# Shaping a minibinder for a DUF4158 protein

The target is a DUF4158 domain-containing protein from Bacillaceae, possibly just one domain of it. The site considered here is mostly helical, with some loop residues.

Target sequence: MKRNWNKEELMEFLTLLPNDIDLAMKNKTDVNCLGFAVLFKYFQYKAAFQNQKQDIPSVVLTYIAKQLRLSPDLFHPYSWGGKDKTYTRHRQQIRSIFRFRTLTKQDNERLKQWLNKQSILHMIQTI

The starting minibinder, 64 residues in three helices: SMEELRENNFRRIDNASAEQKKKLKALYKHVLRSAQTALKIGPQEEGEEIAALLEELIEKVKAS

Computed backbone of the complex, before any changes:
């Protein structure tokens, strides 16, 4: 993943939409919520998973964590490696999402409400 | 309704600074890419309406 990001690039490529947040928040721990969201956005951007855990710039990690209202430091204990059950499950879930994702009527309504809400104004003003 | 959504976002664009318009365009492009990816997987009539609106909003930002 490239190392330098401006604010517009972070917003264009790394914004968590309402459905993305819901998917991450299905995890039982904050560590796993953040780990999932990082893997999800990396895969969306690169069409592949990171070869190394450190192959994500701190500015990208911080931007993803901020959207979940989590500390980026929670990524440190996220378990990494081919034998880890959570890491393997998260990669399988993410591959499945990008193969078989279908927008529901509820997803569309949530997206419309997000486009109307002040959450966009907060992002424009604070980032 | 889609008309209300369009009107609210047009007003948001009209009231935005030049810096805010750059950020709005980035967000609209992100949502459009996400909707287009989902549309390639299956039929989504409401997703097509949202995608068409986002294309219009991006053009509105460019023209302003």
């Amino acid at each position: 993943m490239k190392r330098n990001w401006n604010k517009e690039e972070l917003m264009e490529f790394l914004t968590l939409l309402p459905n993305d947040i819901d998917l991450a928040m299905k995890n039982k721990t904050d560590v796993n919520c953040l780990g999932f969201a990082v893997l999800f956005k990396y895969f969306q951007y690169k069409a592949a998973f990171q070869n190394q855990k450190q192959d994500i710039p701190s500015v990208v990690l911080t931007y993803i964590a901020k959207q979940l209202r989590l500390s980026p430091d929670l990524f440190h204990p996220y378990s990494w490696g081919g034998k880890d059950k959570t890491y393997t499950r998260h990669r399988q879930q993410i591959r499945s999402i990008f193969r078989f994702r279908t927008l529901t009527k509820q997803d569309n309504e949530r997206l419309k409400q997000w486009l109307n809400k002040q959450s966009i104004l907060h992002m424009i003003q604070t980032i | 309704s889609m008309e209300e959504l369009r009107e609210n976002n047009f007003r948001r664009i009209d009231n935005a600074s030049a810096e805010q318009k750059k950020k709005l365009k980035a967000l609209y492009k992100h949502v459009l890419r996400s909707a287009q990816t989902a549309l390639k997987i299956g039929p989504q009539e409401e997703g097509e309406e949202i995608a068409a609106l986002l294309e219009e909003l991006i053009e509105k930002v460019k023209a302003s």

Every structure and every shift in binding below comes from computation, with nothing measured. Each round makes one or more swaps in the working design, the best binder so far.

## Helix 2 and its flanking helices

Round 1 makes p.Ser34Ala in helix 2. The starting design has no reliable placement on the target, so its contacts are unknown. Is this variant an improvement?

Prediction: No, a step backward. The swap removes a hydroxyl that could form a hydrogen bond, but the variant is also unplaced, leaving the cause open.

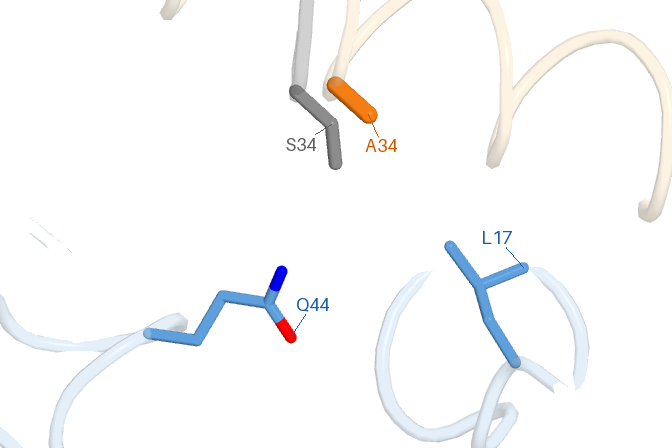
The p.Ser34Ala swap, with the old side chain gray, the new one orange, and target Leu17 and Gln44 blue. Throughout, dashed lines are the polar contacts of just the one model drawn; the text follows the consensus of the predictions, so the two can differ.

Round 2 reverses a charge in helix 2 with p.Lys23Glu. Where does it land relative to the working design?

Prediction: On par. Neither charge settles the binder onto the target, and lysine stays.

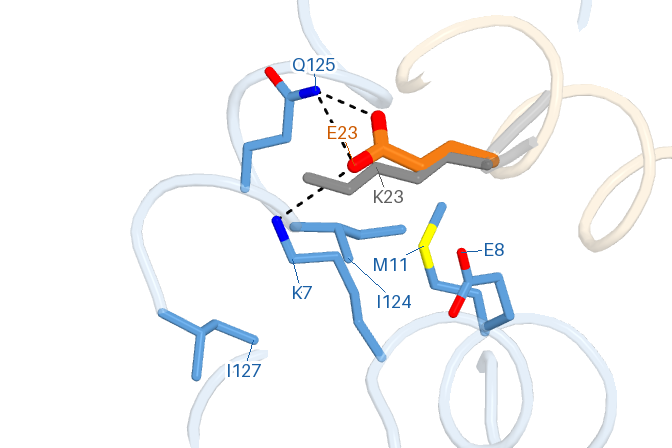
The p.Lys23Glu swap with target Lys7, Glu8, Met11 and Ile124.

Round 3 tries p.Arg33Asn, trading a long, positive side chain for a short amide. Would this compromise the binder's hold?

Prediction: Yes, probably. No contacts can be assigned, though arginine's reach or its greater preference for helices may be missed.

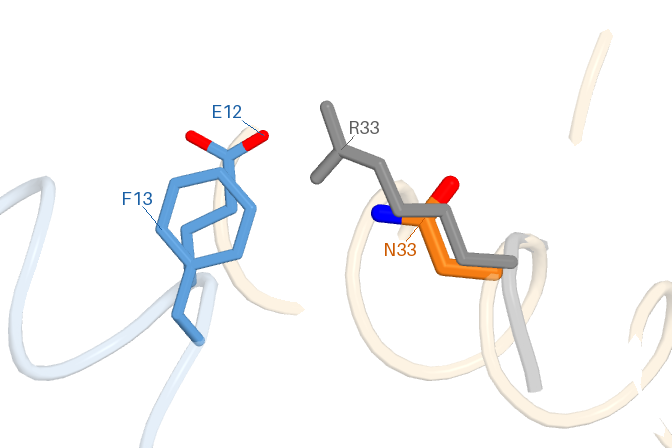
The p.Arg33Asn swap with target Glu12 and Phe13.

Round 4 changes the same arginine with p.Arg33Pro. Does this improve or worsen binding?

Prediction: It worsens it. Proline tends to disrupt helices, but since asparagine also falls short, losing arginine may itself matter.

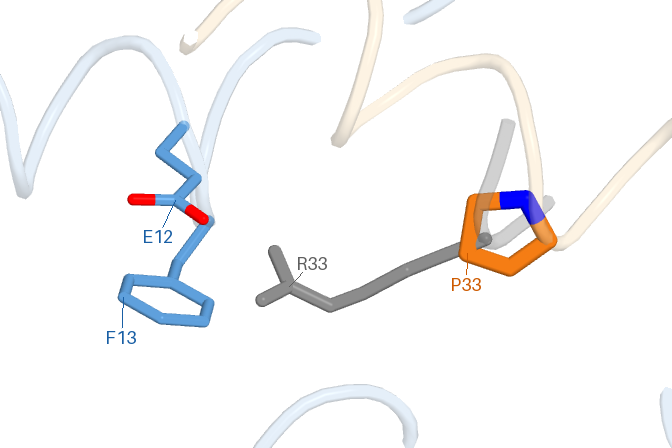
The p.Arg33Pro swap with target Glu12 and Phe13.

Round 5 alters each helix, with p.Leu5Asn, p.Lys29His and p.Gly47His. Will the target be bound less tightly?

Prediction: Yes, less tightly. The binder's position remains uncertain, and no single swap can be blamed.

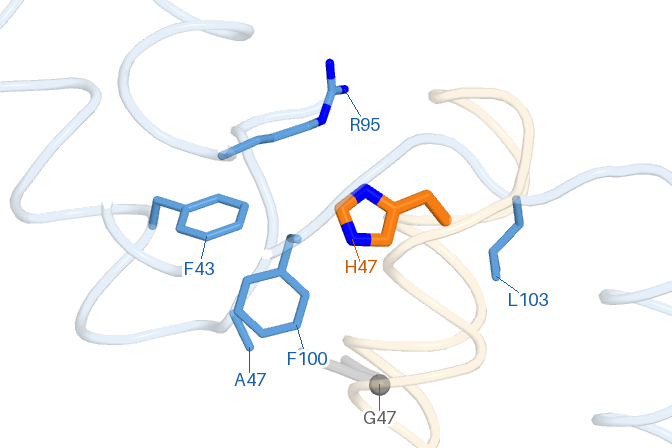
The p.Gly47His swap, with the old binder laid onto the new pose, near target Phe43, Phe100 and Leu103.

Round 6 replaces an amide in helix 1 with an aromatic ring, p.Asn9Phe. Does it improve on the working design?

Prediction: No, it is a step back. A polar group may be useful here, but there is no dependable complex to check.

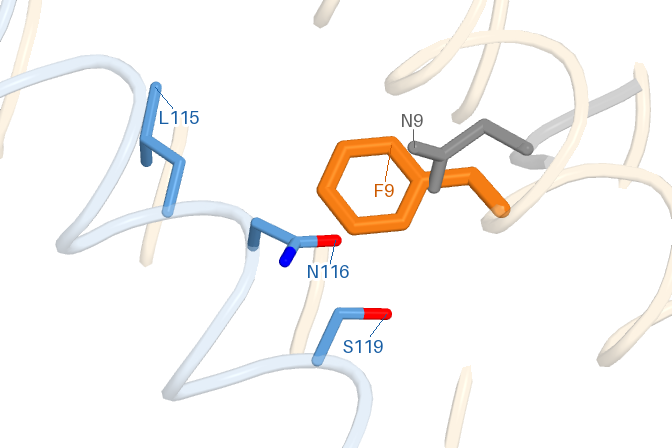
The p.Asn9Phe swap with target Leu115, Asn116 and Ser119.

Round 7 combines p.Gln20Ile, p.Lys29Arg and p.Arg33Trp in helix 2. Where does this variant land?

Prediction: Below the working design, which is still the starting sequence. The added hydrophobic surface yields no clear placement. Binder Arg33 is again replaced in a losing variant, although the other swaps could be responsible.

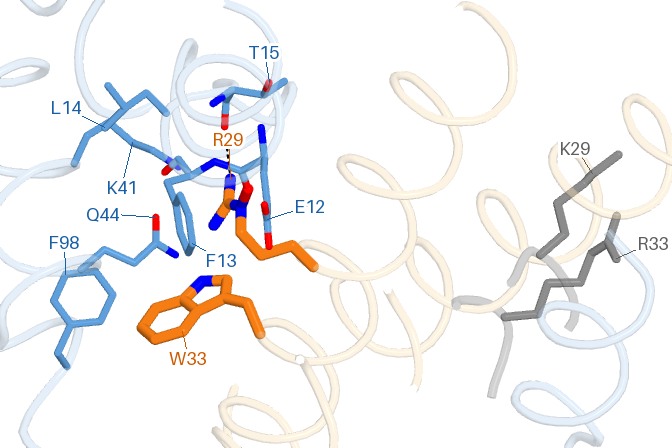
The p.Arg33Trp and p.Lys29Arg swaps, with the old binder laid onto the new pose, near target Glu12, Phe13 and Phe98.

Round 8 exchanges a ring in helix 1 for a smaller, branched side chain, p.Phe10Ile. Would this loosen the hold?

Prediction: Unlikely; the hold would probably tighten, and the swap is kept. The binder now takes a defined position, yet its Ile10 makes no consistent target contact. The effect may be indirect, perhaps through the packing of the binder's own helices.

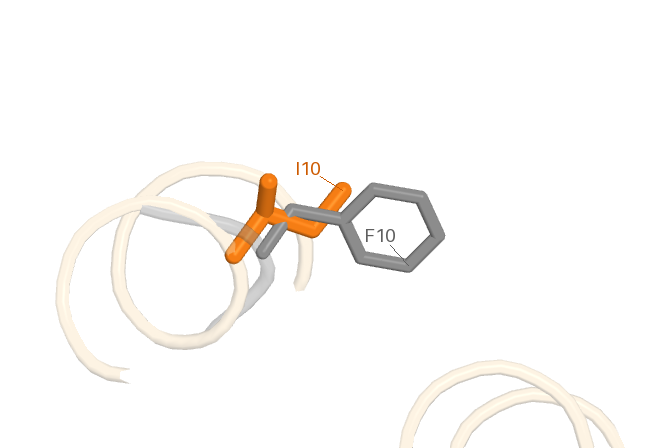
The p.Phe10Ile swap, with no target residue close enough to draw.

## The binder's loop and the length of helix 2

Round 9 brings p.Lys23Gln, p.Gln44Asn and p.Val61Ile. Binder Lys23 rests against target Met11 and Ile124, hydrogen-bonds to the latter's backbone, and lies near the positive target Lys7. Binder Gln44, in a loop, and Val61, in helix 3, have no lasting target partners. Does binding improve or worsen?

Prediction: It improves greatly, and all three swaps carry forward. Binder Gln23 keeps target Met11 and hydrogen-bonds to target Gln125. Binder Asn44 bonds to target Asn108 and the Leu103 backbone, while binder Ile61 stays unengaged. Elsewhere, binder Asn9 gains a bond to the backbone of target Leu115. Reduced repulsion and an anchored loop are plausible causes, but they cannot be separated.

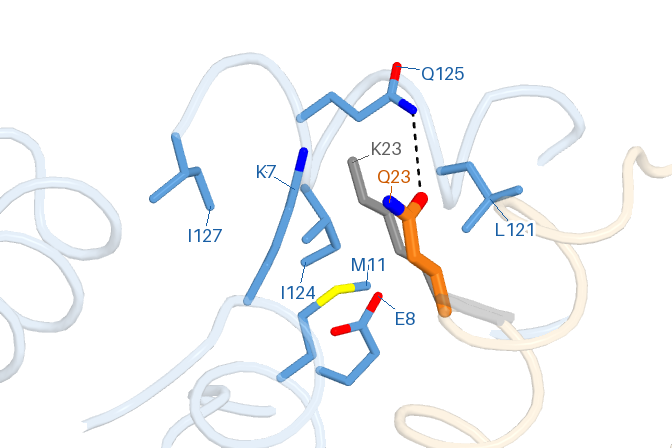
The p.Lys23Gln swap with target Lys7, Met11, Ile124 and Gln125.

Round 10 makes p.Ala35Leu, where the alanine only grazes target Leu103. Will the target be held less tightly?

Prediction: No, far more tightly, and leucine joins the working design. It nestles against target Leu103 and Leu111, probably filling hydrophobic space that a methyl group cannot. Binder Ile41 also gains contact with target Arg101.

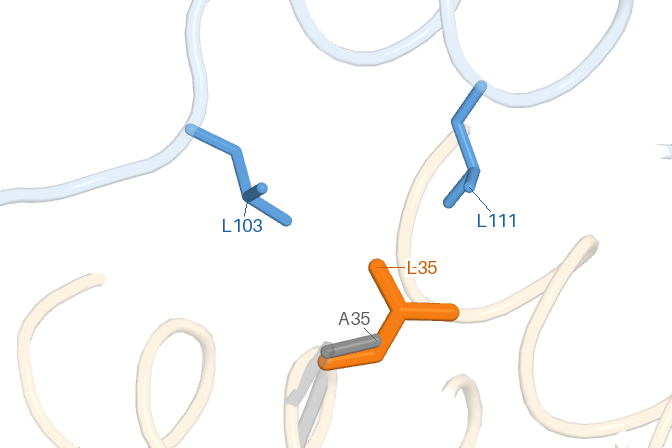
The p.Ala35Leu swap with target Leu103 and Leu111.

Round 11 tries p.Thr37Met, where the threonine just brushes target Phe98. Is this an improvement?

Prediction: No, a step backward. Methionine does lie against that ring, but binder Asn9 loses its bond to target Leu115, and packing against target Ile120 and Arg101 is lost too. The local gain seems to cost more elsewhere.

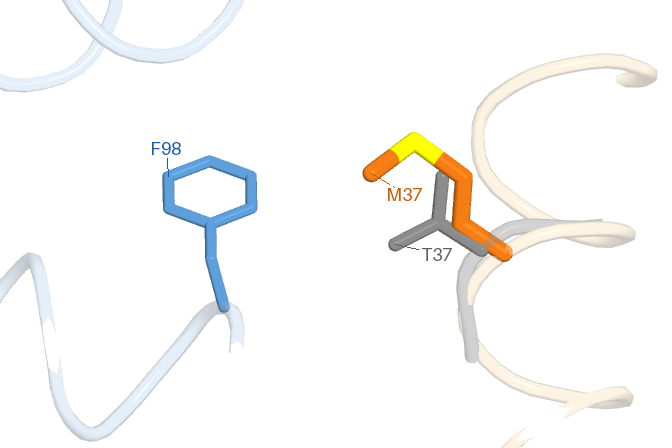
The p.Thr37Met swap with target Phe98.

Round 12 joins p.Thr37Met with p.Arg12Met and p.Gln20Glu. Binder Arg12 bonds to the backbone of target Leu115 and Lys117 and leans on target Ile120, while binder Gln20 touches target Leu121. Where does the trio land?

Prediction: About level, so it is not kept. Binder Met12 packs against target Lys117, Ile120 and Leu121, binder Met37 meets target Gln44 and Phe98, and binder Glu20 scarcely reaches target Ile124. New packing may roughly offset the lost hydrogen bonds.

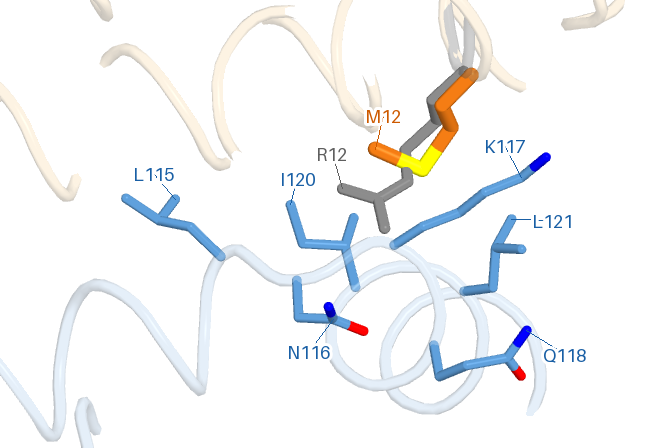
The p.Arg12Met swap with target Leu115, Lys117, Ile120 and Leu121.

## Helix 1 and the rim of the interface

Round 13 makes p.Arg11Glu in helix 1, where the arginine has no regular target partner. Would the hold suffer?

Prediction: Unlikely; it probably stays the same. Glutamate finds no partner either, which may explain the indifference to charge. Arginine remains.

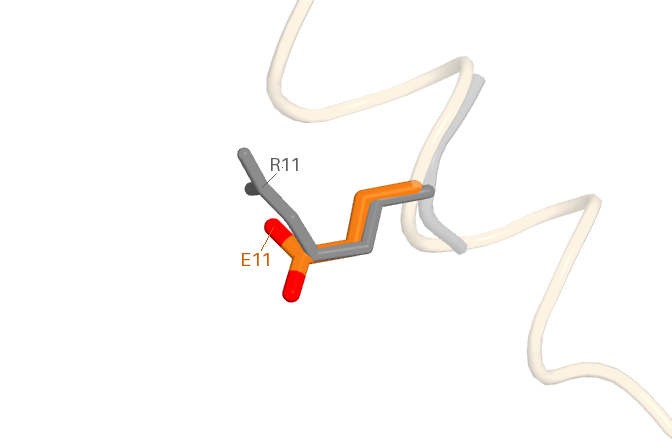
The p.Arg11Glu swap, with no target residue near enough to show.

Round 14 combines p.Met2Gln, p.Leu24Val and p.Gly47Ile. Binder Met2 skims target Lys112, binder Leu24 sits against target Leu121, and binder Gly47 lightly touches target Leu103 and Asn108. Is binding better or worse?

Prediction: Much worse, and the binder can no longer be placed reliably. Isoleucine may crowd a spot where glycine fits, or valine may be too short, but neither is tested alone.

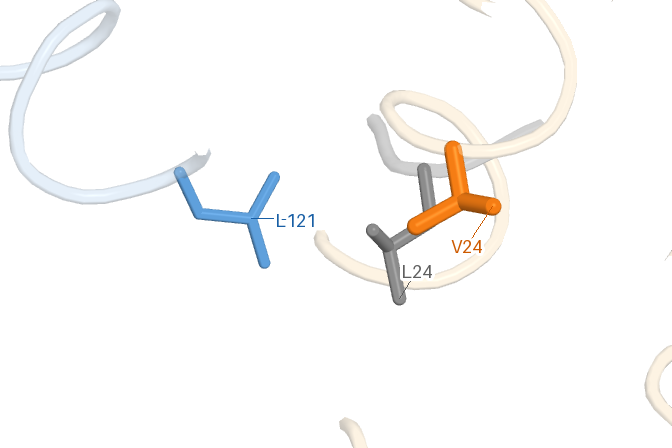
The p.Leu24Val swap, with the variant laid onto the earlier design's pose, beside target Leu121.

Round 15 brings p.Leu5Phe, p.Asn8His and p.Ile41Asp. Binder Leu5 contacts target Lys112, Leu115 and Asn116, and binder Asn8 hydrogen-bonds to that asparagine. Binder Ile41, in helix 2, lies along target Arg99 to Thr102. Will the target be bound less tightly?

Prediction: Yes, far less tightly. Binder Phe5 keeps leucine's partners and binder His8 bonds to the backbone of target Asn116, but binder Asp41 hardly reaches target Arg99 and Arg101. Nearby positive charge may be poor compensation for lost packing. Binder Asn9 also loses its bond to target Leu115, so helix 1 could share the blame.

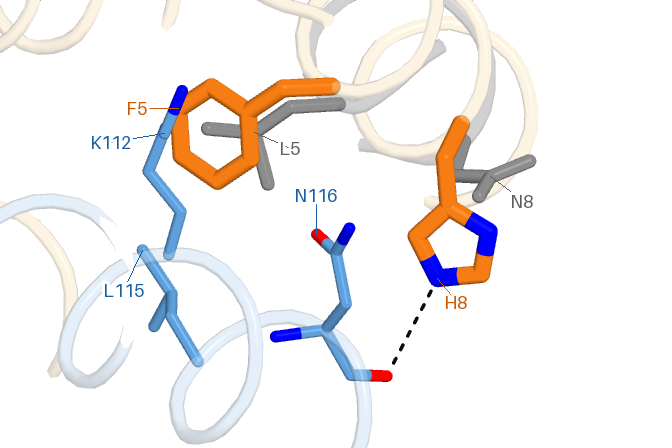
The p.Leu5Phe and p.Asn8His swaps with target Lys112, Leu115 and Asn116.

## The face of helix 2 and the start of helix 3

Round 16 makes p.Ala38Leu, where the alanine rests on target Leu103. Does this improve on the working design?

Prediction: No, it falls behind. Leucine touches target Arg101 as well as Leu103, but binder Gln23 loses its bond to target Gln125 and binder Leu27 leaves target Ile120. Extra bulk at an already snug spot may nudge the whole helix.

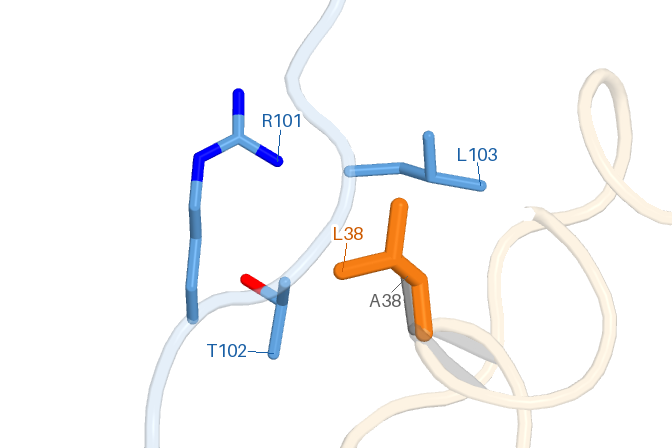
The p.Ala38Leu swap with target Arg101, Thr102 and Leu103.

Round 17 combines p.Leu5Phe, p.His30Arg and p.Glu46Asp. Binder Leu5 sits as before. Binder His30 touches target Leu17 and hydrogen-bonds to target Lys41 and the backbone of Glu12 and Thr15. Binder Glu46 lies against target Asn108 and forms a salt bridge with target Lys112. Where does this variant land?

Prediction: Far below the working design. Binder Arg30 gains a salt bridge to target Asp20 and a bond to target Gln44, but loses the bond to target Glu12 and brings positive charge beside target Lys41. The shorter binder Asp46 bonds to target Asn108, loses its salt bridge and approaches the negative target Glu109. Either repulsion could contribute, as could binder Asn9 again losing its backbone partner.

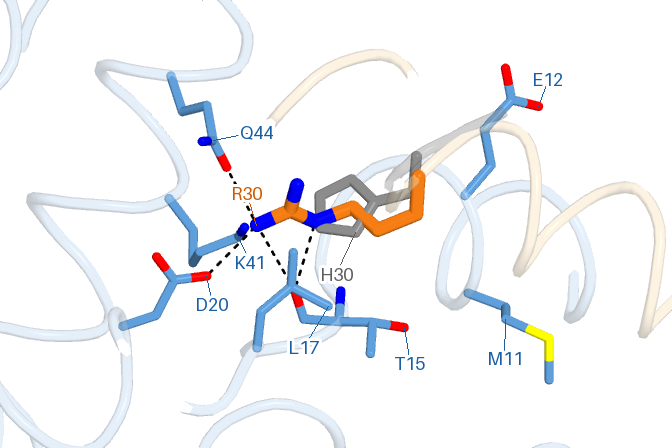
The p.His30Arg swap with target Glu12, Thr15, Asp20, Lys41 and Gln44.

Round 18 tries p.Leu27Glu, p.Glu46Gln and p.Gly47Asn. Binder Leu27 sits among target Met11, Thr15, Ile120 and Ile124. Binder Glu46 pairs with target Lys112, and binder Gly47 grazes target Leu103 and Asn108. Would these swaps compromise the hold?

Prediction: Yes, probably severely, and no trustworthy placement survives. Burying a charge among largely nonpolar neighbours is a likely cost, though neutralizing the salt bridge or enlarging the glycine may matter too.

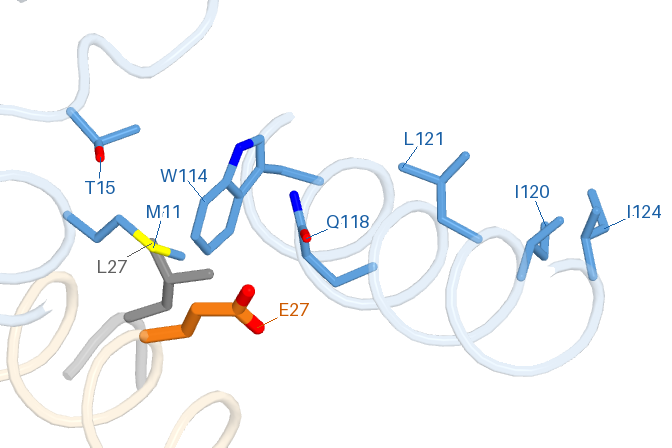
The p.Leu27Glu swap with target Met11, Thr15, Trp114, Ile120 and Ile124.

Round 19 combines p.Arg12Met, p.Val31Ala and p.Thr37Met. Binder Val31 contacts target Leu17, Leu111, Trp114 and Leu115. Binder Arg12 still bonds to the target's backbone, and binder Thr37 brushes target Phe98. Does binding improve or worsen?

Prediction: It improves, and all three swaps are kept. The methionines find the same partners as in round 12, and binder Ala31 touches only target Trp114. Binder Gln23 and Leu24 gain target Ile124, and binder Leu27 gains target Met123, but round 12 shares these gains, so they do not explain the difference. Alanine may give the helix room to settle, although this variant also lacks p.Gln20Glu, so the credit remains uncertain.

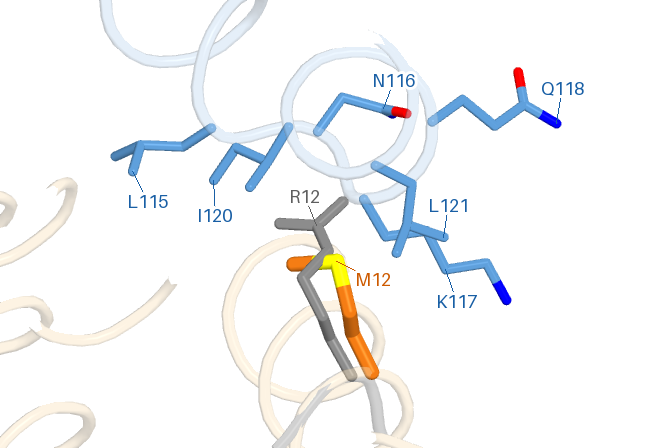
The p.Arg12Met swap with target Lys117, Ile120 and Leu121.

## The whole interface

The round 19 variant is the best overall, predicted to bind far better than the start. It carries p.Phe10Ile, p.Arg12Met, p.Lys23Gln, p.Val31Ala, p.Ala35Leu, p.Thr37Met, p.Gln44Asn and p.Val61Ile.

Final sequence: SMEELRENNIRMIDNASAEQKKQLKALYKHALRSLQMALKIGPNEEGEEIAALLEELIEKIKAS

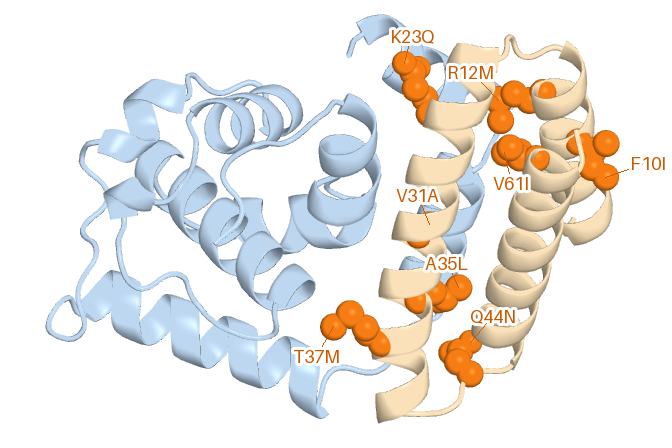
The final complex, with the target pale blue, the binder pale orange and side chains that differ from the start as orange spheres.

The predictions favor a binder whose helix 2 presents a carefully sized hydrophobic face. The clearest case is leucine at position 35, against target Leu103 and Leu111. Contacts and combined swaps also support binder Leu27 near target Met11 and Ile124, and binder Ile41 along target Phe98 to Thr102. Alanine is preferred over leucine at binder position 38, while methionines at 12 and 37 come out ahead only in the variant with alanine at 31. Away from the target, isoleucine is favored over phenylalanine at 10.

Around that face, the modelled interface uses well-placed polar groups. Binder Asn9, His30, Arg33 and Asn44 bond to the target's backbone, binder Ser34 bonds to target Gln44, and binder Lys29 and Glu46 pair with target Glu12 and Lys112, respectively.

The predictions discourage asparagine or proline at binder position 33, alanine at 34, phenylalanine at 9, and methionine at 37 on its own. More tentatively, because these swaps come in groups, they disfavor acids at 27 and 41, arginine at 30, phenylalanine at 5 and bulk at 47. They favor a larger side chain where it fills open space and leaves the surrounding hydrogen bonds intact.